# Side-chain recognition between a nanobody and bacterial thioredoxin

The target was a bacterial thioredoxin: MHMHDPHPYSYDVEEANFDERVVARSQDAPILLDIGAEWCAPCKVLGPHLERLAKEYSGKFLLAKVDADENMRIAGKHKVRGFPTVIAYSRGAEFDRFHSSQPDHFLRQFIDKLISHHQSGA

The starting nanobody, numbered sequentially along its chain, was: EVQLVESGGGLVQPGRSLTLSCAASGFTSSIVATGWYRQAPGKQRELVAAIQDGETLYADSVKGRFTISRDNAKNSIYLQMNSLRPEDTALYYCAAILSEDWNRKYWGQGTQVTVSS

The two are predicted to dock like this:
């Protein structure tokens, strides 16, 4: 196992900074909010995949990561019905979401739709 | 009322095996995620194994030795523990999350596993 590469396009989010780091920040860039948990086996597949895509996309979107075990209010607020749940934010609002681990082509298509949506100003 | 009841613990010699069982009852919704935790004296509770959507997760210290499984028809969760070591000595807890409330984790009362020569 190797340490993940640091990069400026992903970050952890907690209840105290959620409004600033996700809601407000999504005005400037589209954000994928990855809500998972330490006990969530599918999250261990999806998380590293999204990290690789965030690096590849070089700031065209940001990856915000939430550990639901530490941040239950965030999961409850978004009415999460399973982990992992990924929510696309643009301009302070949820644009779309998906559940479960997904193949690479799905993730790229989802991200590209979010980026296009954000760029349109909708 | 939701109940999780563990069984199968005991005193065993190093290198032997045990199967822990957890029977879940008292709900009409489904178990969406479940797992086993353990707590050794003087230590914090730690995740041992979890299962969700057919995916499994194991602590590094038990990988290759322990296997989690579930029987949805019986609402039962199992932990097969092989090649037991003294370091596996702990109170083992079953935990589950139900589809009606993802913010609430239900816990059993625990079953003791003691591995000693």
């Amino acid at each position: 196992m190797h340490m993940h590469d640091p990069h400026p396009y992903s970050y952890d989010v907690e209840e105290a900074n959620f409004d600033e780091r996700v809601v407000a920040r999504s005005q400037d860039a589209p954000i994928l909010l990855d809500i998972g948990a330490e006990w969530c086996a599918p999250c261990k597949v999806l998380g590293p995949h999204l990290e690789r895509l965030a690096k590849e996309y070089s700031g065209k979107f940001l990856l915000a990561k939430v550990d639901a075990d530490e941040n239950m209010r965030i999961a409850g607020k978004h009415k999460v019905r399973g982990f992992p749940t990924v929510i696309a934010y643009s301009r302070g609002a949820e644009f779309d979401r998906f559940h479960s681990s997904q193949p690479d082509h799905f993730l790229r298509q989802f991200i590209d739709k979010l980026i296009s949506h954000h760029q349109s100003g909708a | 009322e939701v109940q999780l009841v563990e069984s199968g613990g005991g005193l065993v010699q190093p290198g032997r095996s045990l199967t822990l069982s957890c029977a879940a009852s008292g709900f009409t919704s489904s178990i969406v995620a479940t797992g086993w935790y353990r707590q050794a004296p003087g230590k914090q509770r730690e995740l041992v194994a979890a299962i969700q959507d057919g995916e499994t997760l194991y602590a590094d210290s038990v990988k290759g030795r322990f296997t989690i499984s579930r029987d949805n028809a019986k609402n039962s969760i199992y932990l097969q523990m092989n090649s037991l070591r003294p370091e596996d000595t702990a109170l083992y807890y079953c935990a589950a999350i139900l589809s009606e409330d993802w913010n609430r984790k239900y816990w059993g009362q625990g079953t003791q596993v003691t591995v000693s020569s």

All structures and binding changes described here were computed rather than measured, with each variant judged by a score for its predicted interface.

## 1. Trp102Tyr

Trp102, in the binder's CDR3 loop, lay against target residues Trp39, Arg81, Gly82 and Phe83 and hydrogen-bonded to the Arg81 backbone. The predicted effect of replacing it with tyrosine was negative, and the starting design remained the running best. No reliable binding geometry emerged, but the smaller ring may have been unable to span the same patch.

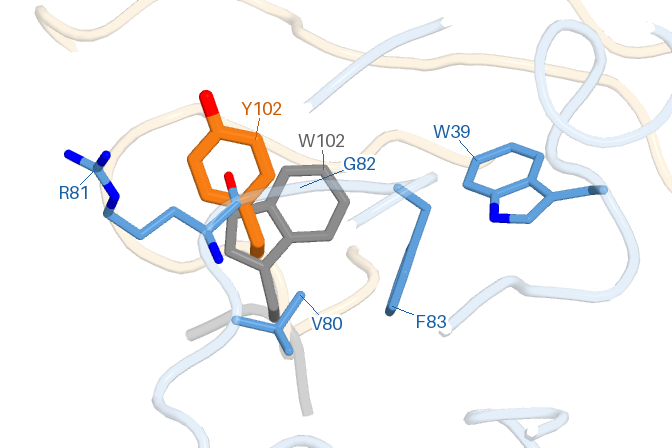
Trp102Tyr, with the old side chain in gray, the new one in orange, and target residues including Trp39, Arg81 and Phe83 in blue. Each close-up shows one of several predicted models, with close polar atoms joined by dashes; only those that persist from model to model count as bonds in the text.

## 2. Gln52His

Histidine replaced Gln52 of CDR2, which touched the target's Pro42 and hydrogen-bonded to the backbone of its Phe83. The variant came out behind the running best in the prediction. Its placement was uncertain, though a rigid imidazole might struggle to put a polar atom where the flexible glutamine did.

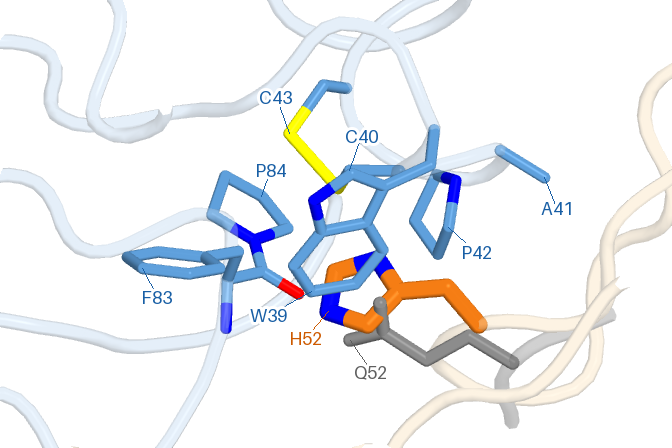
Gln52His, laid onto the earlier design's pose, near target Trp39, Pro42 and Phe83.

## 3. Leu57Val

Leu57 of CDR2 rested on the target's helical residues Ala41 and Lys44. Valine in its place was inferior by the score. The model gave no dependable contacts; a shorter side chain that branches next to the backbone may have fitted this surface poorly.

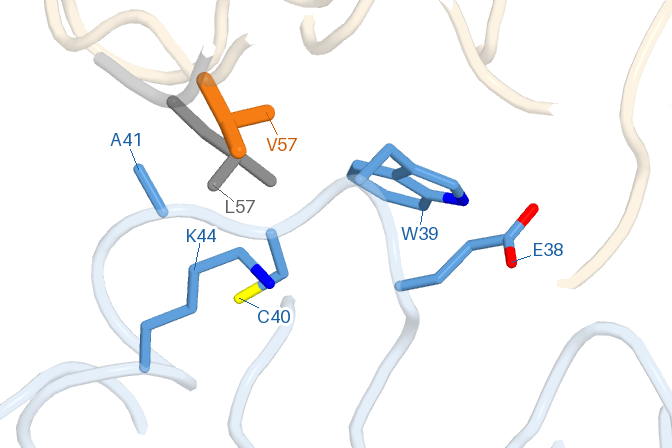
Leu57Val beside target Glu38, Ala41 and Lys44.

## 4. Asn103Tyr

Asn103 of CDR3, which only grazed the target's Met72, Ala75 and Gly76, was changed to tyrosine. The mutation had a negative predicted effect. The complex could not be modelled with confidence, so crowding of the target helix by the long, rigid ring is only a possible cause.

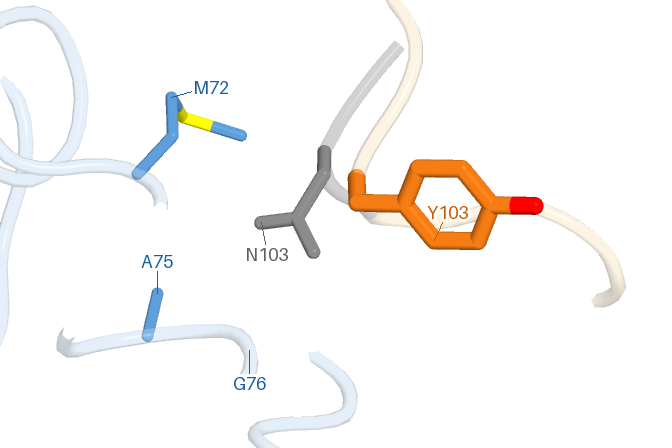
Asn103Tyr with target Met72, Ala75 and Gly76.

## 5. Gln52Phe

Phenylalanine took the place of the binder's Gln52, the partner of target Pro42 and the Phe83 backbone. By the score, this variant was inferior to the running best. It had no well-defined bound position. A phenyl ring can pack against proline but has no polar group, so loss of the hydrogen bond is a plausible explanation.

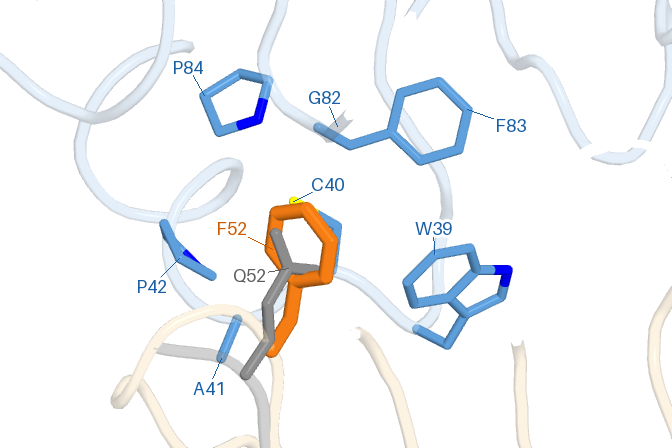
Gln52Phe, superimposed on the earlier design's pose, near target Trp39, Pro42 and Phe83.

## 6. Leu57Arg

The binder's Leu57, lying against target Ala41 and Lys44, was mutated to arginine. The prediction put the variant behind the starting design, which was still the running best. Where the arginine would sit was unresolved, but its positive charge may have been unwelcome so near Lys44.

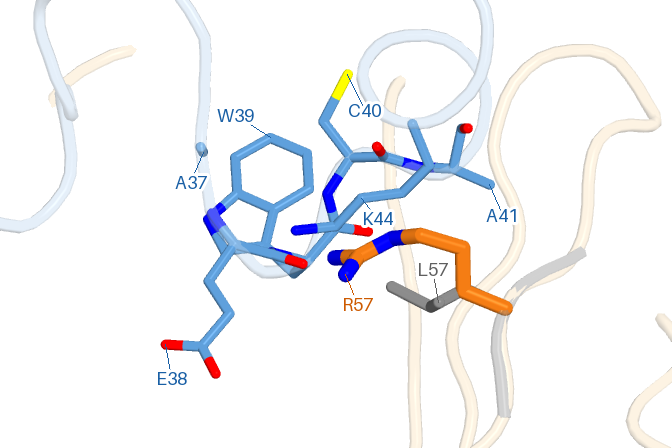
Leu57Arg, laid onto the earlier design's pose, with target Glu38, Ala41 and Lys44.

## 7. Thr56Ser

Thr56 of CDR2 made only glancing contact with the target's Ala41, and changing it to serine removed a methyl group. The predicted effect was positive, and the variant became the running best. Serine brushed Ala41 just as lightly, so the contacts do not explain the gain.

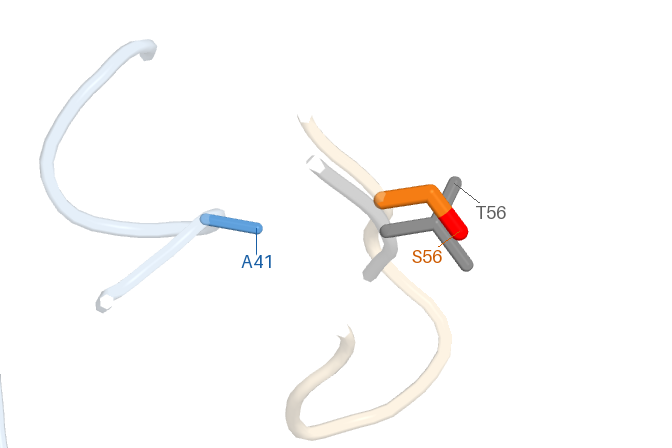
Thr56Ser next to target Ala41.

## 8. Asn103Leu

With Ser56 carried forward, leucine replaced the binder's Asn103, which now skimmed target Met72 and Ala75. This variant came out far ahead in the prediction and took over as the running best. Leu103 settled against Ala75 and Phe83 of the target. Both are nonpolar and probably suited a medium-sized hydrocarbon better than an amide, which is costly to remove from water. The earlier tyrosine result suggests that shape mattered too.

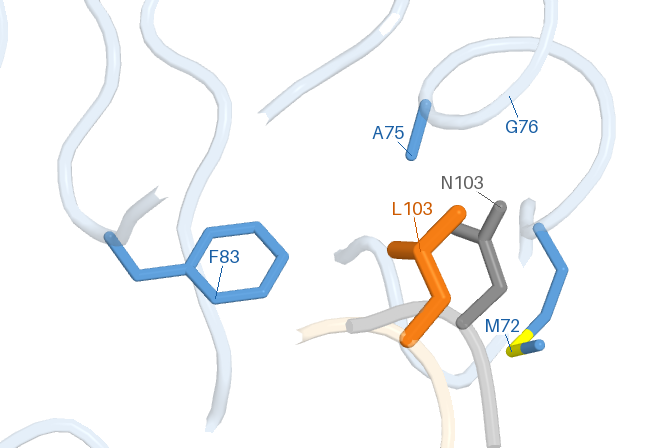
Asn103Leu among target Met72, Ala75, Gly76 and Phe83.

## 9. Leu103Val

In the Thr56Ser/Asn103Leu design, the leucine spanning target Ala75 and Phe83 was shortened to valine. The result was inferior by the score, and leucine was kept. Val103 still met Ala75 but no longer reached Phe83. Hydrophobic character alone was apparently insufficient, with leucine's extra length filling the space more completely.

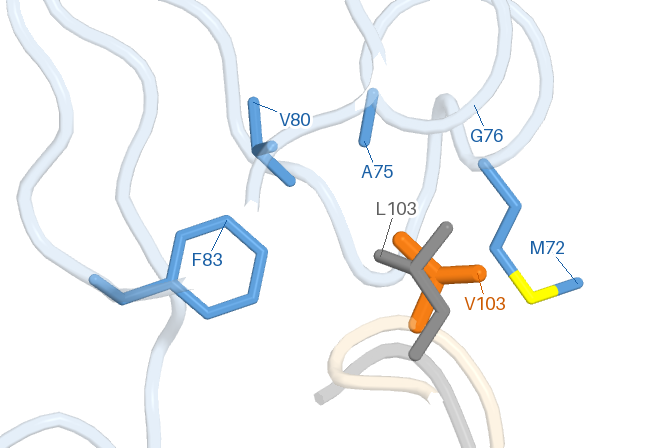
Leu103Val with target Met72, Ala75, Val80 and Phe83.

## 10. Gln52Ile

Isoleucine was substituted for the binder's Gln52, which still contacted target Pro42 and bonded to the Phe83 backbone. The predicted effect was strongly negative. No trustworthy arrangement of the complex was found. Isoleucine's side chain cannot hydrogen-bond and may have left a target backbone group without a partner.

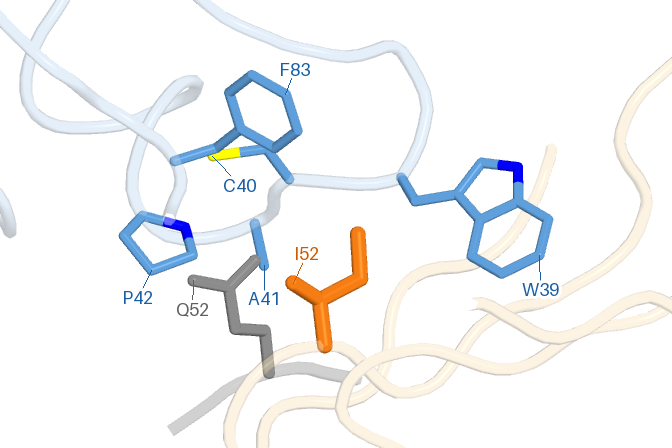
Gln52Ile near target Trp39, Pro42 and Phe83.

## 11. Ala50Gly

Ala50 of CDR2 pressed against the target's Trp39, and mutation to glycine deleted its methyl group. The variant fell far behind the running best in the prediction.

Gly50 made no consistent contact with the target. Elsewhere, binder Tyr37 and Ala95 met target Trp39 and binder Leu57 met target Cys40, while the binder's Trp102 and Leu103 lost their packing on Trp39 and Phe83, respectively. The missing methyl may have left a gap beside the target's indole ring, or glycine may have loosened the local backbone.

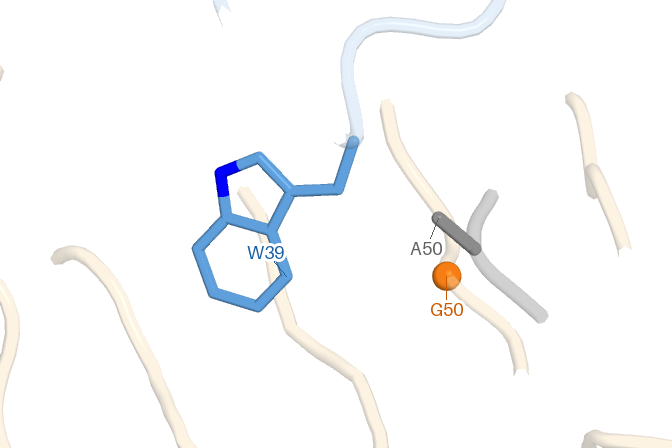
Ala50Gly beside target Trp39.

## 12. Leu57Asn

The binder's Leu57, in contact with target Ala41 and Lys44, was exchanged for asparagine, a polar residue of similar shape. The predicted effect was roughly neutral, and the running best kept its leucine. Asn57 preserved both contacts and added a hydrogen bond to the backbone of target Glu38, while binder Lys105 gained packing on target Trp39. The new bond may only have repaid the cost of partly burying an amide.

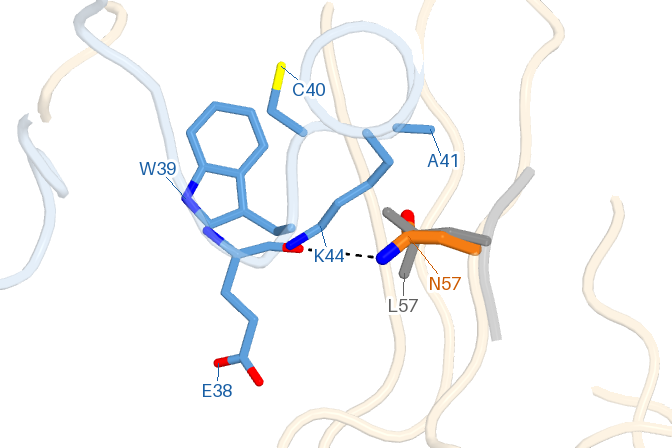
Leu57Asn with target Glu38, Ala41 and Lys44.

## 13. Leu57Trp

The same leucine, on target Ala41 and Lys44, was next enlarged to tryptophan. This variant finished about level with the running best by the score and was not carried forward.

Trp57 touched the same two residues. Binder Leu103 gained contact with target Met72, but binder Leu47 and Ala50 parted from target Trp39, and the salt bridge between binder Lys105 and target Asp69 disappeared. Position 57 seemed open enough to accept a large uncharged ring, with any benefit perhaps offset by those losses.

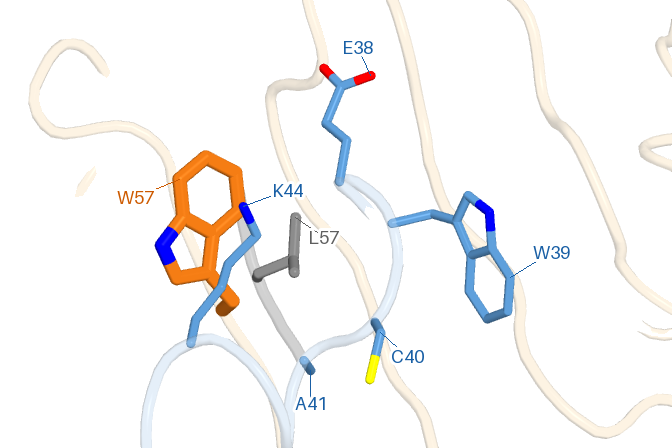
Leu57Trp alongside target Trp39, Ala41 and Lys44.

## 14. Gln52His

Histidine was tried again, now in the Thr56Ser/Asn103Leu background, in place of the glutamine that engaged target Pro42 and the Phe83 backbone. It was far inferior by the score. His52 lay against target Trp39 and Pro42 but made no hydrogen bond to Phe83, and the binder's Trp102 and Leu103 both lost their packing on that residue. This suggests that the glutamine's bond also helped to hold CDR3 against the target.

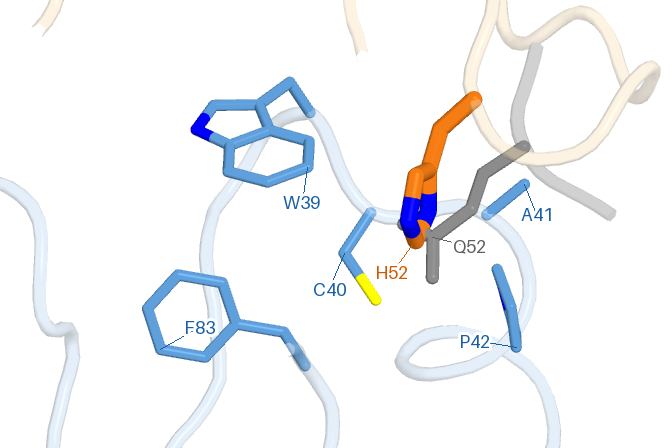
Gln52His with target Trp39, Pro42 and Phe83.

## 15. Ala33Val

Ala33 of CDR1, another neighbor of the target's Trp39, was changed to valine. The prediction showed essentially no change, and alanine was retained.

Val33 still touched Trp39, as the binder's Tyr37, Ala95 and Lys105 now did, while its Trp102 lost packing on Trp39 and its Leu103 on target Phe83. The gains and losses may have balanced. Similar shifts accompanied Ala50Gly, so they are unlikely by themselves to explain that variant's large decline.

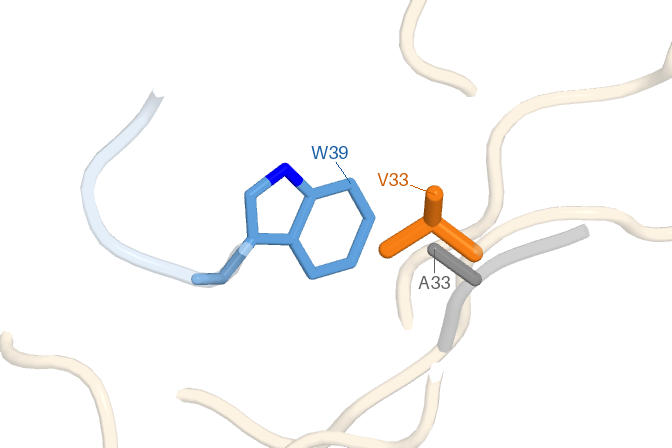
Ala33Val next to target Trp39.

## 16. Gln52Val

Valine replaced the binder's Gln52 at its contact with target Pro42 and the Phe83 backbone. In the prediction, the variant came out far behind the running best. Its contacts could not be assigned reliably, but valine has neither glutamine's reach nor its amide, consistent with a need for the hydrogen bond.

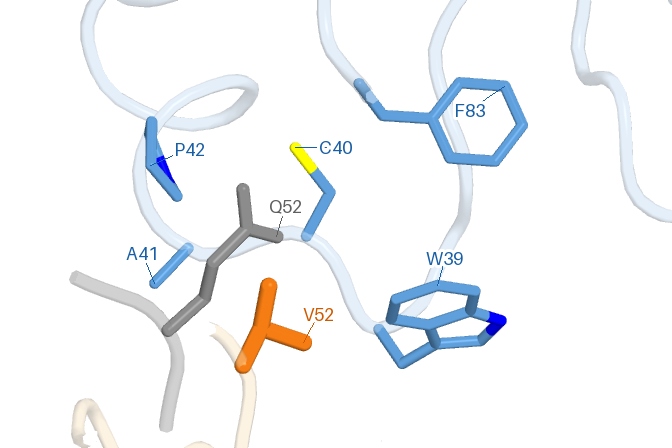
Gln52Val near target Trp39, Pro42 and Phe83.

## 17. Ser29Phe

Ser29 of CDR1, which had no persistent contact with the target, was mutated to phenylalanine. A large negative effect was predicted. The binding geometry became uncertain, and the contacts offer no explanation. A bulky hydrophobic group might have altered the conformation of CDR1, although that is conjecture.

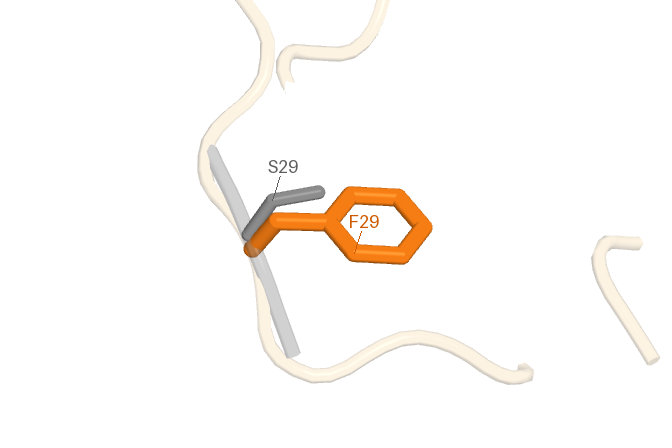
Ser29Phe, laid onto the earlier design's pose, with no target residue close enough to be drawn.

## 18. Ala50Tyr

The binder's Ala50, tucked against target Trp39, was enlarged to tyrosine. By the score, the variant was far inferior to the running best. Tyr50 still touched Trp39, so no lost contact accounts for the result. Taken with the glycine variant, it suggests a closely fitted space that suited a methyl group but accommodated a ring poorly.

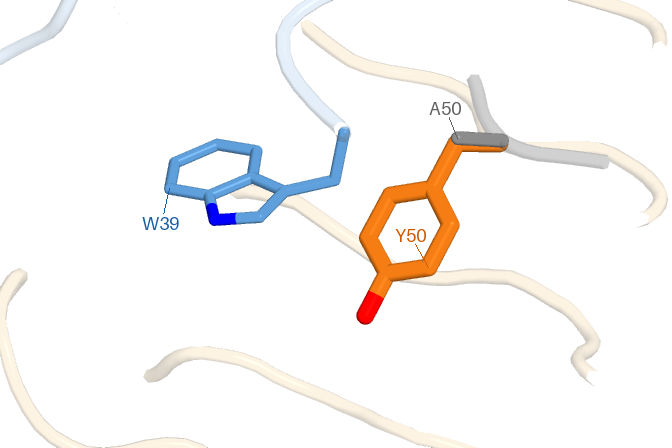
Ala50Tyr beside target Trp39.

## The best design and what the target favors

The best design overall was Thr56Ser/Asn103Leu, which came out far ahead of the start in the prediction and had an interface modelled with moderate confidence.

Its sequence was: EVQLVESGGGLVQPGRSLTLSCAASGFTSSIVATGWYRQAPGKQRELVAAIQDGESLYADSVKGRFTISRDNAKNSIYLQMNSLRPEDTALYYCAAILSEDWLRKYWGQGTQVTVSS

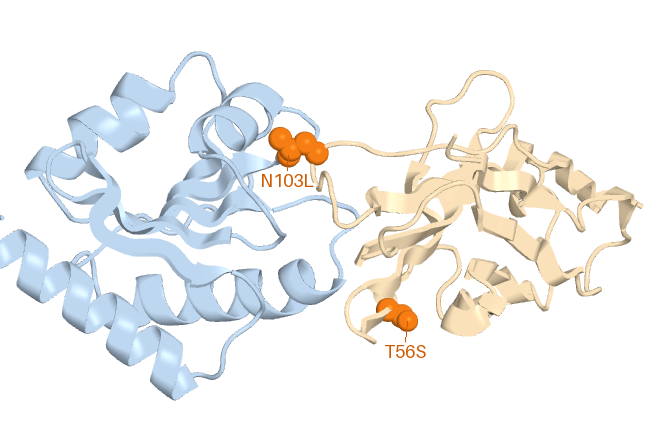
The whole final complex, with the target in pale blue, the binder in pale orange, and the changed side chains, Ser56 and Leu103, as orange spheres.

The predictions favor a binder that surrounds the target's Trp39 and engages its Phe83 through both packing and a backbone hydrogen bond. Around Trp39, the final binder placed Ala33, Ala50, Ile97, Trp102 and the framework residue Leu47, which also touched target Glu38. Alanine was strongly preferred to glycine or tyrosine at position 50, whereas position 33 also accepted valine. At 102, tryptophan covered target Arg81 to Phe83 as well and was preferred to tyrosine.

Near Phe83, the predictions favor glutamine at binder position 52 and leucine at 103. Histidine, phenylalanine, isoleucine and valine all fell behind glutamine, probably because they could not reproduce its hydrogen bond. Leucine, reaching both Ala75 and Phe83 of the target, gave the largest predicted gain, and the results argue against a polar, shorter or aromatic side chain there.

Binder position 57 was more permissive, accepting leucine, asparagine or tryptophan against target Ala41 and Lys44, although valine and arginine were disfavored in the starting design. Serine was preferred to threonine at 56. Binder Lys105 formed a salt bridge with target Asp69, but one variant lost it at no net predicted cost. Phenylalanine at binder position 29 was strongly disfavored, so the predictions also argue for caution with added bulk outside the contact surface.